The target was a helix-turn-helix domain-containing protein from Lachnospiraceae, or possibly one domain of it. Its site combined a helical surface, rich in charged and polar side chains, with a pair of strands joined by a short loop.

Target sequence: MPQTSHPISSDQEHAVLTVLSVADVAEYLCVGKNRVYELLNTGKLKGFRIGVAWKISQVALEAYILDASKL

The binder was an antibody Fv that began as: VH: EVQLQQSGPELVQPGASVKISCKTSGYIFTDDAMHWVKQSHGKSLEWIGGILMRNGYTSYKQSFKDKATLTVDKSSSTAYMELNSLTSEDSAVYYCATERKEYWGQGTLVTVSA VL: DILLTQSPAILSVSPGERVSFSCRASQSVGNELHWFQQRINGSPRLLIEYTSTLASGIPSRFSGSGSGTDFTLTINSVESEDIADYYCQQSMGDYWTFGSGTKLEIK

A model of the two together, with the target as the first chain:
């Protein structure tokens, strides 16, 4: 049951179903958008396309953070 | 250093087809989408559609899906747009632009005249 | 479709003045509202992305603000090179839409 795309901080009841844009991820990670595109294009951050637009699930972002945080 | 070089202007008859090229040079072309935009004289910009450079997957604005065909030749880093069944309403400048919106082609003028 | 309404159609100001361009979306676009400059015979040039982020190489006199449905581009001290048309563009949907544009004239 997919949710409409909303900023991560605006709908905590539906956080695991939230779909994010590149802009949302850039803001969340405190990086520029080109860094997010690099992560997506190299596969380090898992994303998918709707049409030709990148989308990132909240779960995929959390998985990236967890994996990047491991020693 | 990144450049999008479009093919030159086209003067064509109603009912004809035209194929516009957008050749990229520089670093950007691996997984980016290429977008196409129409600008009729004195009017705003209108999105036509986009194509994934990696695999040729396309998405179109509904009003253009029977008008425009987007393709890509990955080996030459060139995107193409073909416009069919041209009418005077298709006379416009057409732009290619990268997904990140930082790079635009110089535009290709298409003039459809009887 | 998400419609963008720009107002006014023409802004006429003197050099050095502060000017603001308005863009209103028919539904929320979050922060996915971008601004372009187009000089006569030129291609669109990205000025501001994601509401307020200055694009690479753009002078700091340009700034953007807003959220949701109401967005503003500001030039804090207009220069003669700023004579151009200005467009807002949204990328929230799986498509782009553009506003009708605002022409900036310098007196």
């Amino acid at each position: 049951m997919p949710q409409t795309s909303h900023p991560i901080s605006s709908d905590q009841e539906h956080a695991v179903l939230t779909v994010l844009s590149v802009a949302d991820v850039a803001e969340y990670l405190c990086v520029g958008k080109n860094r997010v595109y690099e992560l997506l294009n190299t596969g380090k951050l898992k994303g998918f396309r709707i049409g030709v637009a990148w989308k990132i699930s909240q779960v995929a972002l959390e998985a990236y953070i967890l994996d990047a945080s491991k020693l | 250093e990144v450049q999008l070089q479009q093919s030159g202007p086209e003067l064509v008859q109603p009912g004809a087809s035209v194929k516009i090229s957008c050749k990229t040079s520089g670093y950007i072309f691996t997984d980016d989408a290429m977008h196409w935009v129409k600008q009729s004289h004195g009017k705003s910009l209108e999105w036509i559609g986009g194509i994934l450079m990696r695999n040729g997957y396309t998405s179109y604005k509904q009003s253009f899906k029977d008008k425009a065909t987007l393709t890509v030749d990955k080996s030459s880093s060139t995107a193409y747009m073909e416009l069919n069944s041209l009418t005077s309403e298709d006379s416009a400048v057409y732009y290619c632009a990268t997904e990140r919106k930082e790079y635009w082609g110089q535009g290709t003028l298409v003039t459809v005249s009887a | 479709d998400i419609l963008l309404t720009q107002s006014p159609a023409i802004l006429s100001v003197s050099p050095g003045e502060r000017v603001s361009f308005s863009c209103r979306a028919s539904q929320s676009v979050g922060n996915e509202l971008h601004w372009f400059q187009q000089r006569i015979n030129g291609s669109p040039r990205l000025l501001i992305e994601y509401t307020s982020t200055l694009a690479s190489g753009i002078p700091s006199r340009f700034s953007g603000s807003g959220s949701g449905t109401d967005f503003t581009l500001t030039i804090n001290s207009v220069e003669s090179e700023d004579i151009a048309d200005y467009y807002c563009q949204q990328s929230m949907g799986d498509y782009w839409t553009f506003g009708s544009g605002t022409k900036l004239e310098i007196k």

Every complex described here was a model, and every binding outcome a prediction drawn from such models, not a measurement. Residues were numbered sequentially along each chain, not by an antibody scheme. Each step made substitutions in the parent, the best design up to that point, and was compared with it.

The first step combined heavy Asp31→Trp, Leu52→Ile and Met53→Pro, and the result was superior by the score. In CDR-H1, heavy Asp31 had rested against target Asn41 and made a backbone hydrogen bond to target Arg49. The much broader tryptophan covered target Glu38, Asn41 and Thr42, and the backbone hydrogen bond moved to Asn41. In CDR-H2, isoleucine kept leucine's contacts with target Arg49 and Val52, while heavy position 53 made no lasting contact before or after. Elsewhere, heavy Arg54 gained a hydrogen bond to target Asn41, and heavy Glu102 lost its salt bridge to target Lys33. Burying more of the helix under an aromatic ring plausibly helped, although no substitution was tested alone. All three were carried forward.

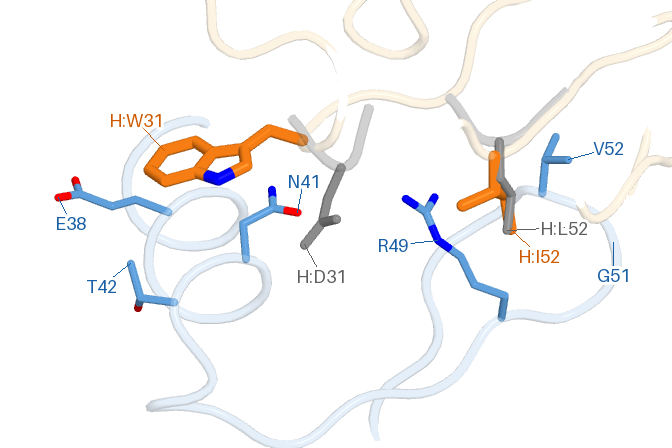
Heavy Asp31→Trp and Leu52→Ile near target Glu38, Asn41, Thr42, Arg49 and Val52, with old side chains gray, new ones orange and target residues blue. In every panel, a dashed line is a polar contact in that particular model; the text follows the consensus of the predictions, so the two can differ.

Heavy Ile52→Val with light Tyr50→Phe left the score about level. Valine, one carbon smaller, still lay against target Arg49 and Val52, and phenylalanine met target Ala23 and Lys33 just as tyrosine had. Neither the extra carbon nor the ring's hydroxyl therefore seemed essential. The parent was retained.

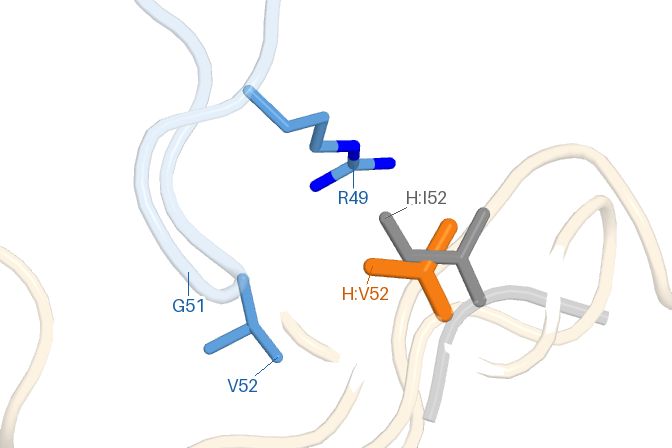
Heavy Ile52→Val beside target Arg49, Gly51 and Val52.

The next step, heavy Gly50→Leu with Tyr57→Gln, was far inferior by the score and was discarded. Heavy Gly50 had grazed target Val52, and heavy Tyr57 had lain against target Gly51. The variant could not be placed reliably on the target, so its contacts were unknown. Leucine may have crowded the target loop, or glutamine may have been a poor replacement for a flat ring against a glycine's exposed backbone.

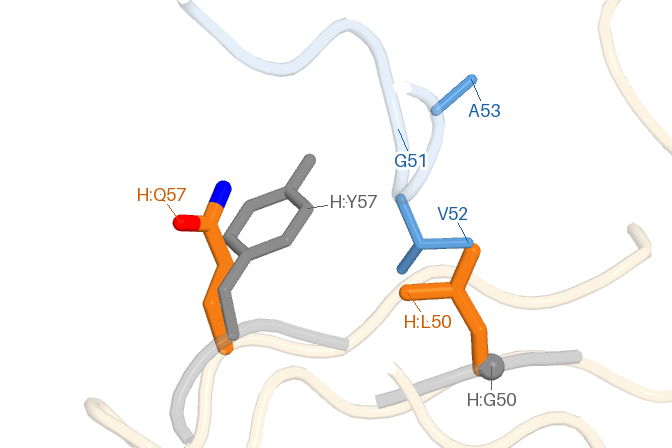
Heavy Gly50→Leu and Tyr57→Gln, laid onto the parent's pose, with target Gly51, Val52 and Ala53.

Heavy Gly50→Pro, heavy Ile52→Thr and light Glu32→Val together scored as greatly inferior, and none was kept. The old residues had, respectively, brushed target Val52, pressed against target Arg49 and Val52, and hydrogen-bonded to target Ser21. No dependable complex emerged. Each substitution had a possible cost: proline restricted a flexible backbone, threonine brought polarity to a hydrophobic contact, and valine's side chain could not form a hydrogen bond.

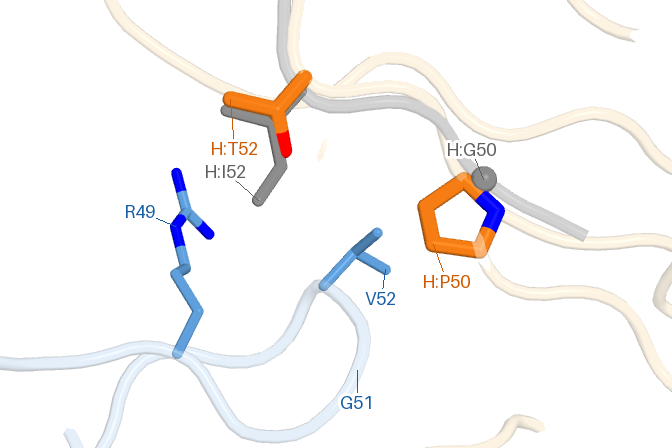
Heavy Ile52→Thr and Gly50→Pro, overlaid on the parent's pose, near target Arg49, Gly51 and Val52.

With heavy Glu99→Arg and light Tyr50→Arg, the design was far inferior by the score, and the parent stood. Heavy Glu99 in CDR-H3 had contacted target Tyr37 and formed a salt bridge with target Arg49, while light Tyr50 in CDR-L2 had leaned on target Ala23 and Lys33. Both substitutions put a positive charge where the target already presented one. Repulsion was a reasonable inference, though the variant's placement was too uncertain to confirm it.

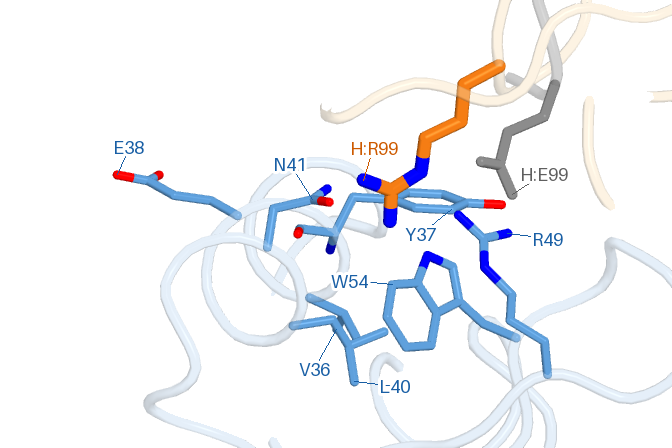
Heavy Glu99→Arg, set in the parent's pose, among target residues including Tyr37, Asn41, Arg49 and Trp54.

Pairing heavy Gly50→Pro with Arg100→Gln gave an inferior score, and the pair was dropped. Heavy Arg100 had hydrogen-bonded to target Asn34 and lain along target Tyr37. The shorter glutamine may have lost that reach, or proline may have distorted the binder beside target Val52. Without a trustworthy pose or separate tests, the cause stayed open.

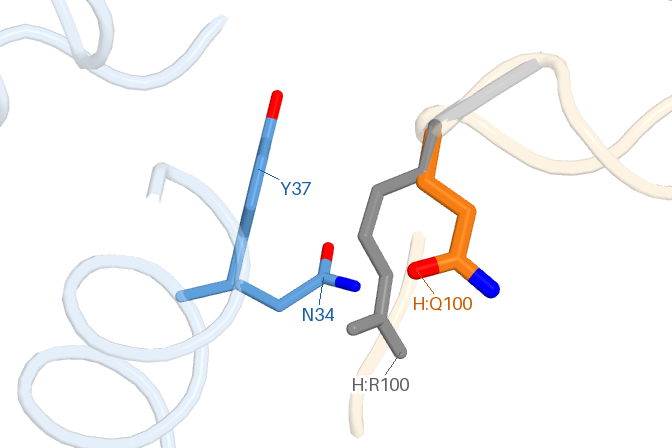
Heavy Arg100→Gln, laid onto the parent's pose, beside target Asn34 and Tyr37.

Heavy Ile52→Lys with Arg100→Leu proved inferior by the score and was not adopted. Lysine brought a positive charge to a position that had touched target Arg49 and Val52, and leucine lacked the polar tip with which arginine had bonded to target Asn34. Either could have hurt, but the model did not settle on a clear arrangement.

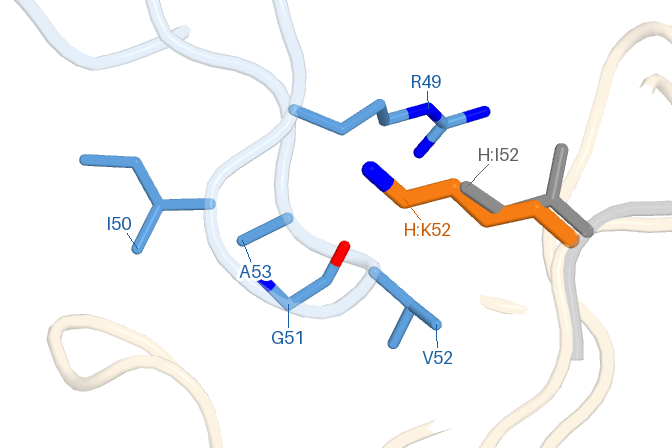
Heavy Ile52→Lys, overlaid on the parent's pose, facing the target stretch from Arg49 to Ala53.

The step joining heavy Ala33→Gly and Arg54→Tyr was inferior by the score, so the parent remained. Heavy Ala33 had lightly touched target Arg49 and Val52, and heavy Arg54 had hydrogen-bonded to target Asn41. The new contacts could not be assigned with confidence. Glycine may have loosened CDR-H1, and a rigid tyrosine may have failed to reproduce arginine's bond.

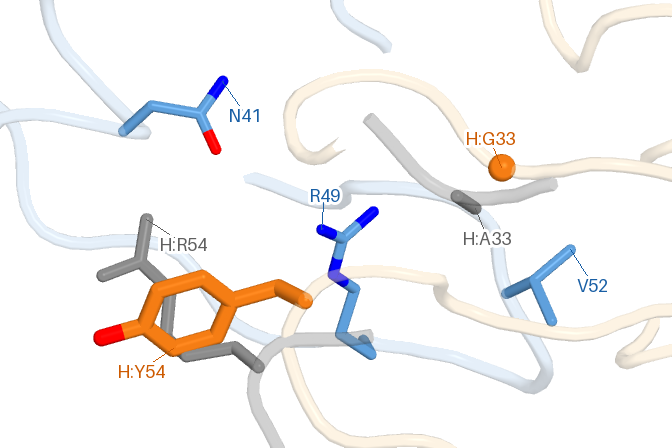
Heavy Ala33→Gly and Arg54→Tyr with target Asn41, Arg49 and Val52.

Heavy Ile52→Thr returned alongside light Asp94→Asn, and this variant scored as inferior and was set aside. Its position on the target was uncertain. Light Asp94 in CDR-L3 had only skimmed target Ile50, whereas heavy Ile52 had sat against target Arg49 and Val52. Since the similarly shaped valine had been tolerated there, threonine's hydroxyl was a plausible culprit, though the loss of the light chain's charge could also have mattered.

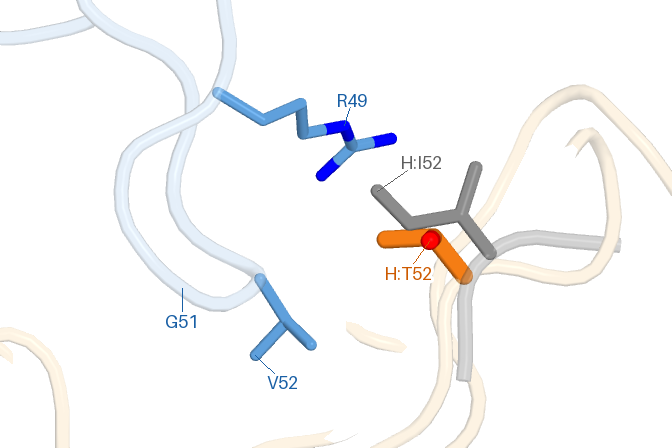
Heavy Ile52→Thr next to target Arg49, Gly51 and Val52.

Heavy Asp32→Tyr with Arg100→Glu was far superior by the score. Heavy Asp32 had made no lasting contact, but tyrosine reached the helix, hydrogen-bonding to target Asn34 and resting against target Tyr37, the two roles heavy Arg100 had filled. Heavy Glu100 lay against target Lys33 and Tyr37, forming a salt bridge with the lysine and a hydrogen bond with the tyrosine. Heavy Trp31 meanwhile lost touch with target Thr42. The substitutions appeared complementary, one taking over the old contacts while the other supplied a charge suited to target Lys33. Their separate shares were unknown, and both entered the new parent.

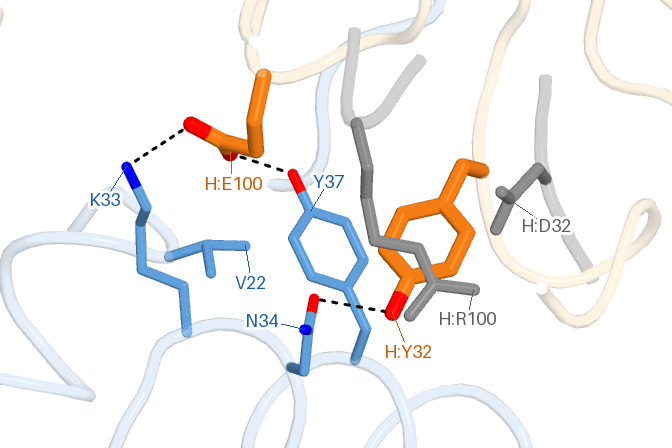
Heavy Arg100→Glu and Asp32→Tyr with target Val22, Lys33, Asn34 and Tyr37.

Light Asn31→Arg and Asp94→Glu came next and earned a superior score. Light Asn31 in CDR-L1 had not steadily engaged the target. The long, positive arginine formed salt bridges with target Asp24 and Glu27 and a hydrogen bond to the backbone of target Ala23. At light position 94, glutamate kept the negative charge but shifted the contact from target Ile50 to Gly51. Engaging the acidic patch offered a natural explanation, although the shift could also have contributed. Both substitutions were carried forward.

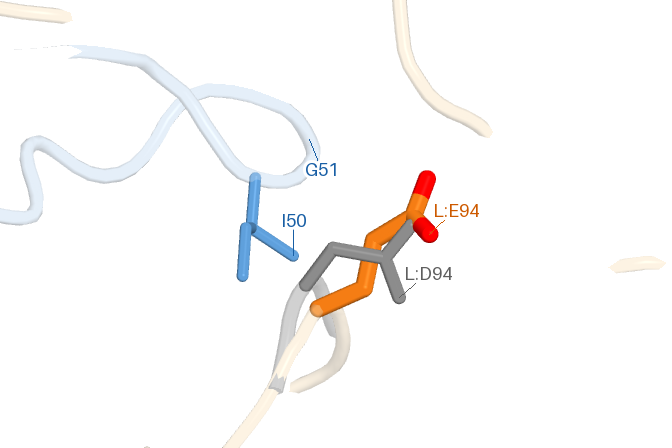
Light Asp94→Glu beside target Ile50 and Gly51.

Light Glu32→Tyr with Trp96→Tyr produced a design far inferior by the score, and it was rejected. Light Glu32 had been just within reach of target Ser21, and its replacement grazed target Ser21 and Asp24. Light Tyr96 gained a faint contact with target Ala53, where tryptophan had made no steady one. These small differences did not explain so large a loss.

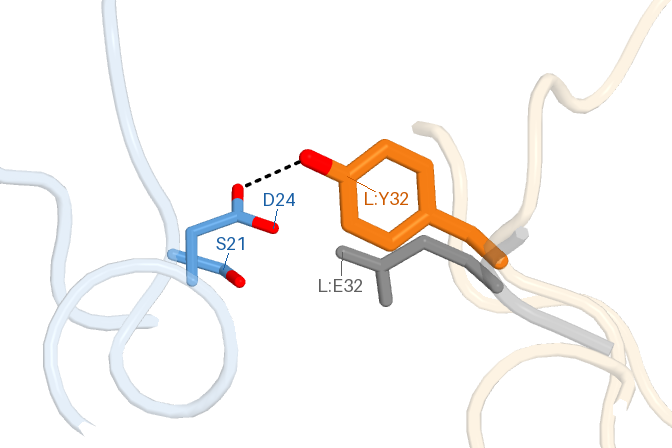
Light Glu32→Tyr near target Ser21 and Asp24.

For heavy Ser59→Ala with light Glu49→Gln, the score was inferior, and the parent was kept. Serine had sat against target Gly51, whereas alanine only brushed target Gly51 and Val52. At light position 49, in the framework, the salt bridge to target Lys33 became a hydrogen bond from a neutral side chain. Light Glu94 also moved from target Gly51 to Ile50. The lost charge pairing, the looser fit at the loop, or both may have been responsible.

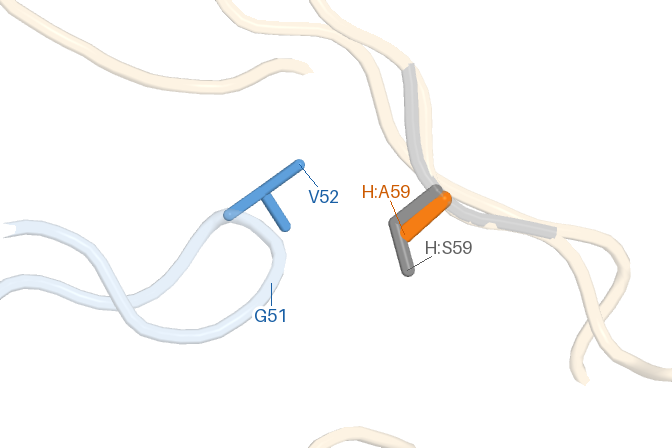
Heavy Ser59→Ala with target Gly51 and Val52.

Light Thr51→Ala with Trp96→Tyr was roughly equivalent by the score and did not replace the parent. Light position 51 made no steady contact in either form, light Tyr96 again skimmed target Ala53, and heavy Tyr57 lost its contact with target Val52. Because light Trp96→Tyr was tolerated here, light Glu32→Tyr became the likelier cause of the large loss when those two were paired.

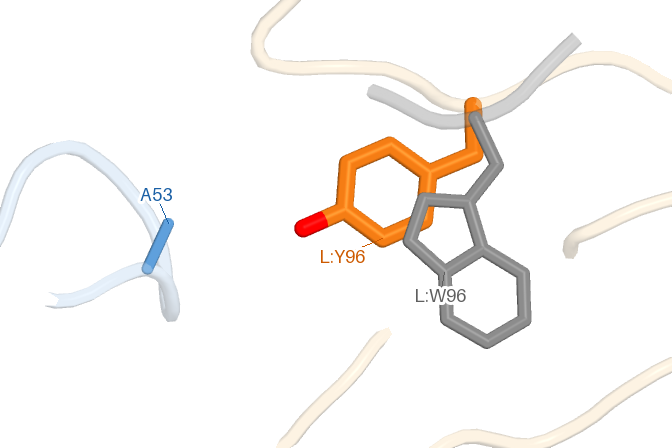
Light Trp96→Tyr beside target Ala53.

Heavy Ile52→Glu with Ser59→Thr was inferior by the score and was not carried forward. Glutamate stayed against target Arg49 and formed a salt bridge with it, but gave up isoleucine's contact with target Val52. Threonine kept serine's contact with target Gly51 and added Val52, and light Glu94 picked up target Ile50. A new salt bridge thus did not guarantee a gain. Stripping water from a charged group may have cost more than it returned at this hydrophobic spot, although threonine's effect was not isolated.

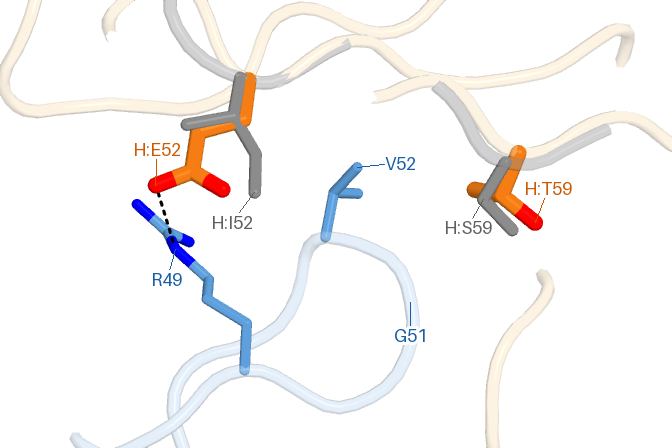
Heavy Ile52→Glu and Ser59→Thr with target Arg49, Gly51 and Val52.

The best design overall carried heavy Asp31→Trp, Asp32→Tyr, Leu52→Ile, Met53→Pro and Arg100→Glu, together with light Asn31→Arg and Asp94→Glu. It was far superior to the starting design by the score, and its interface was predicted with confidence.

Its sequence was: VH: EVQLQQSGPELVQPGASVKISCKTSGYIFTWYAMHWVKQSHGKSLEWIGGIIPRNGYTSYKQSFKDKATLTVDKSSSTAYMELNSLTSEDSAVYYCATEEKEYWGQGTLVTVSA VL: DILLTQSPAILSVSPGERVSFSCRASQSVGRELHWFQQRINGSPRLLIEYTSTLASGIPSRFSGSGSGTDFTLTINSVESEDIADYYCQQSMGEYWTFGSGTKLEIK

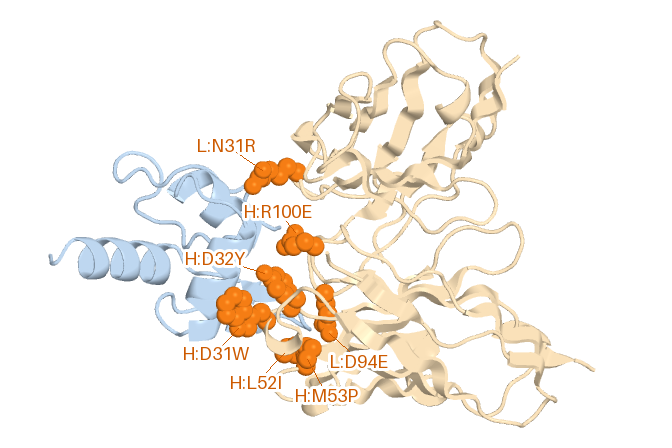
The whole final complex, with the target pale blue, the binder pale orange and side chains that differ from the start as orange spheres.

Taken together, the predictions favored a binder that matched the charges on the target's helices: acidic side chains at heavy 100 and light 49 for target Lys33, and arginine at light 31 for target Asp24 and Glu27. They also favored aromatic cover there, with heavy Trp31 on target Glu38 and Asn41, heavy Tyr32 on target Asn34 and Tyr37, and tyrosine or phenylalanine at light 50 against target Ala23 and Lys33. Heavy Glu99 against target Tyr37 and heavy Arg54 bonded to target Asn41 completed that face. Around target Arg49, Gly51 and Val52, the preferred designs had a branched hydrophobic residue at heavy 52, supported by heavy Ala33, Gly50, Tyr57 and Ser59 and light Glu94.

The predictions disfavored variants with polar or charged residues at heavy 52, leucine or proline at heavy 50, new positive charge near target Lys33 or Arg49, a neutral residue at light 49, or valine or tyrosine in place of light Glu32. Because substitutions always came in groups, each of these preferences remained an inference.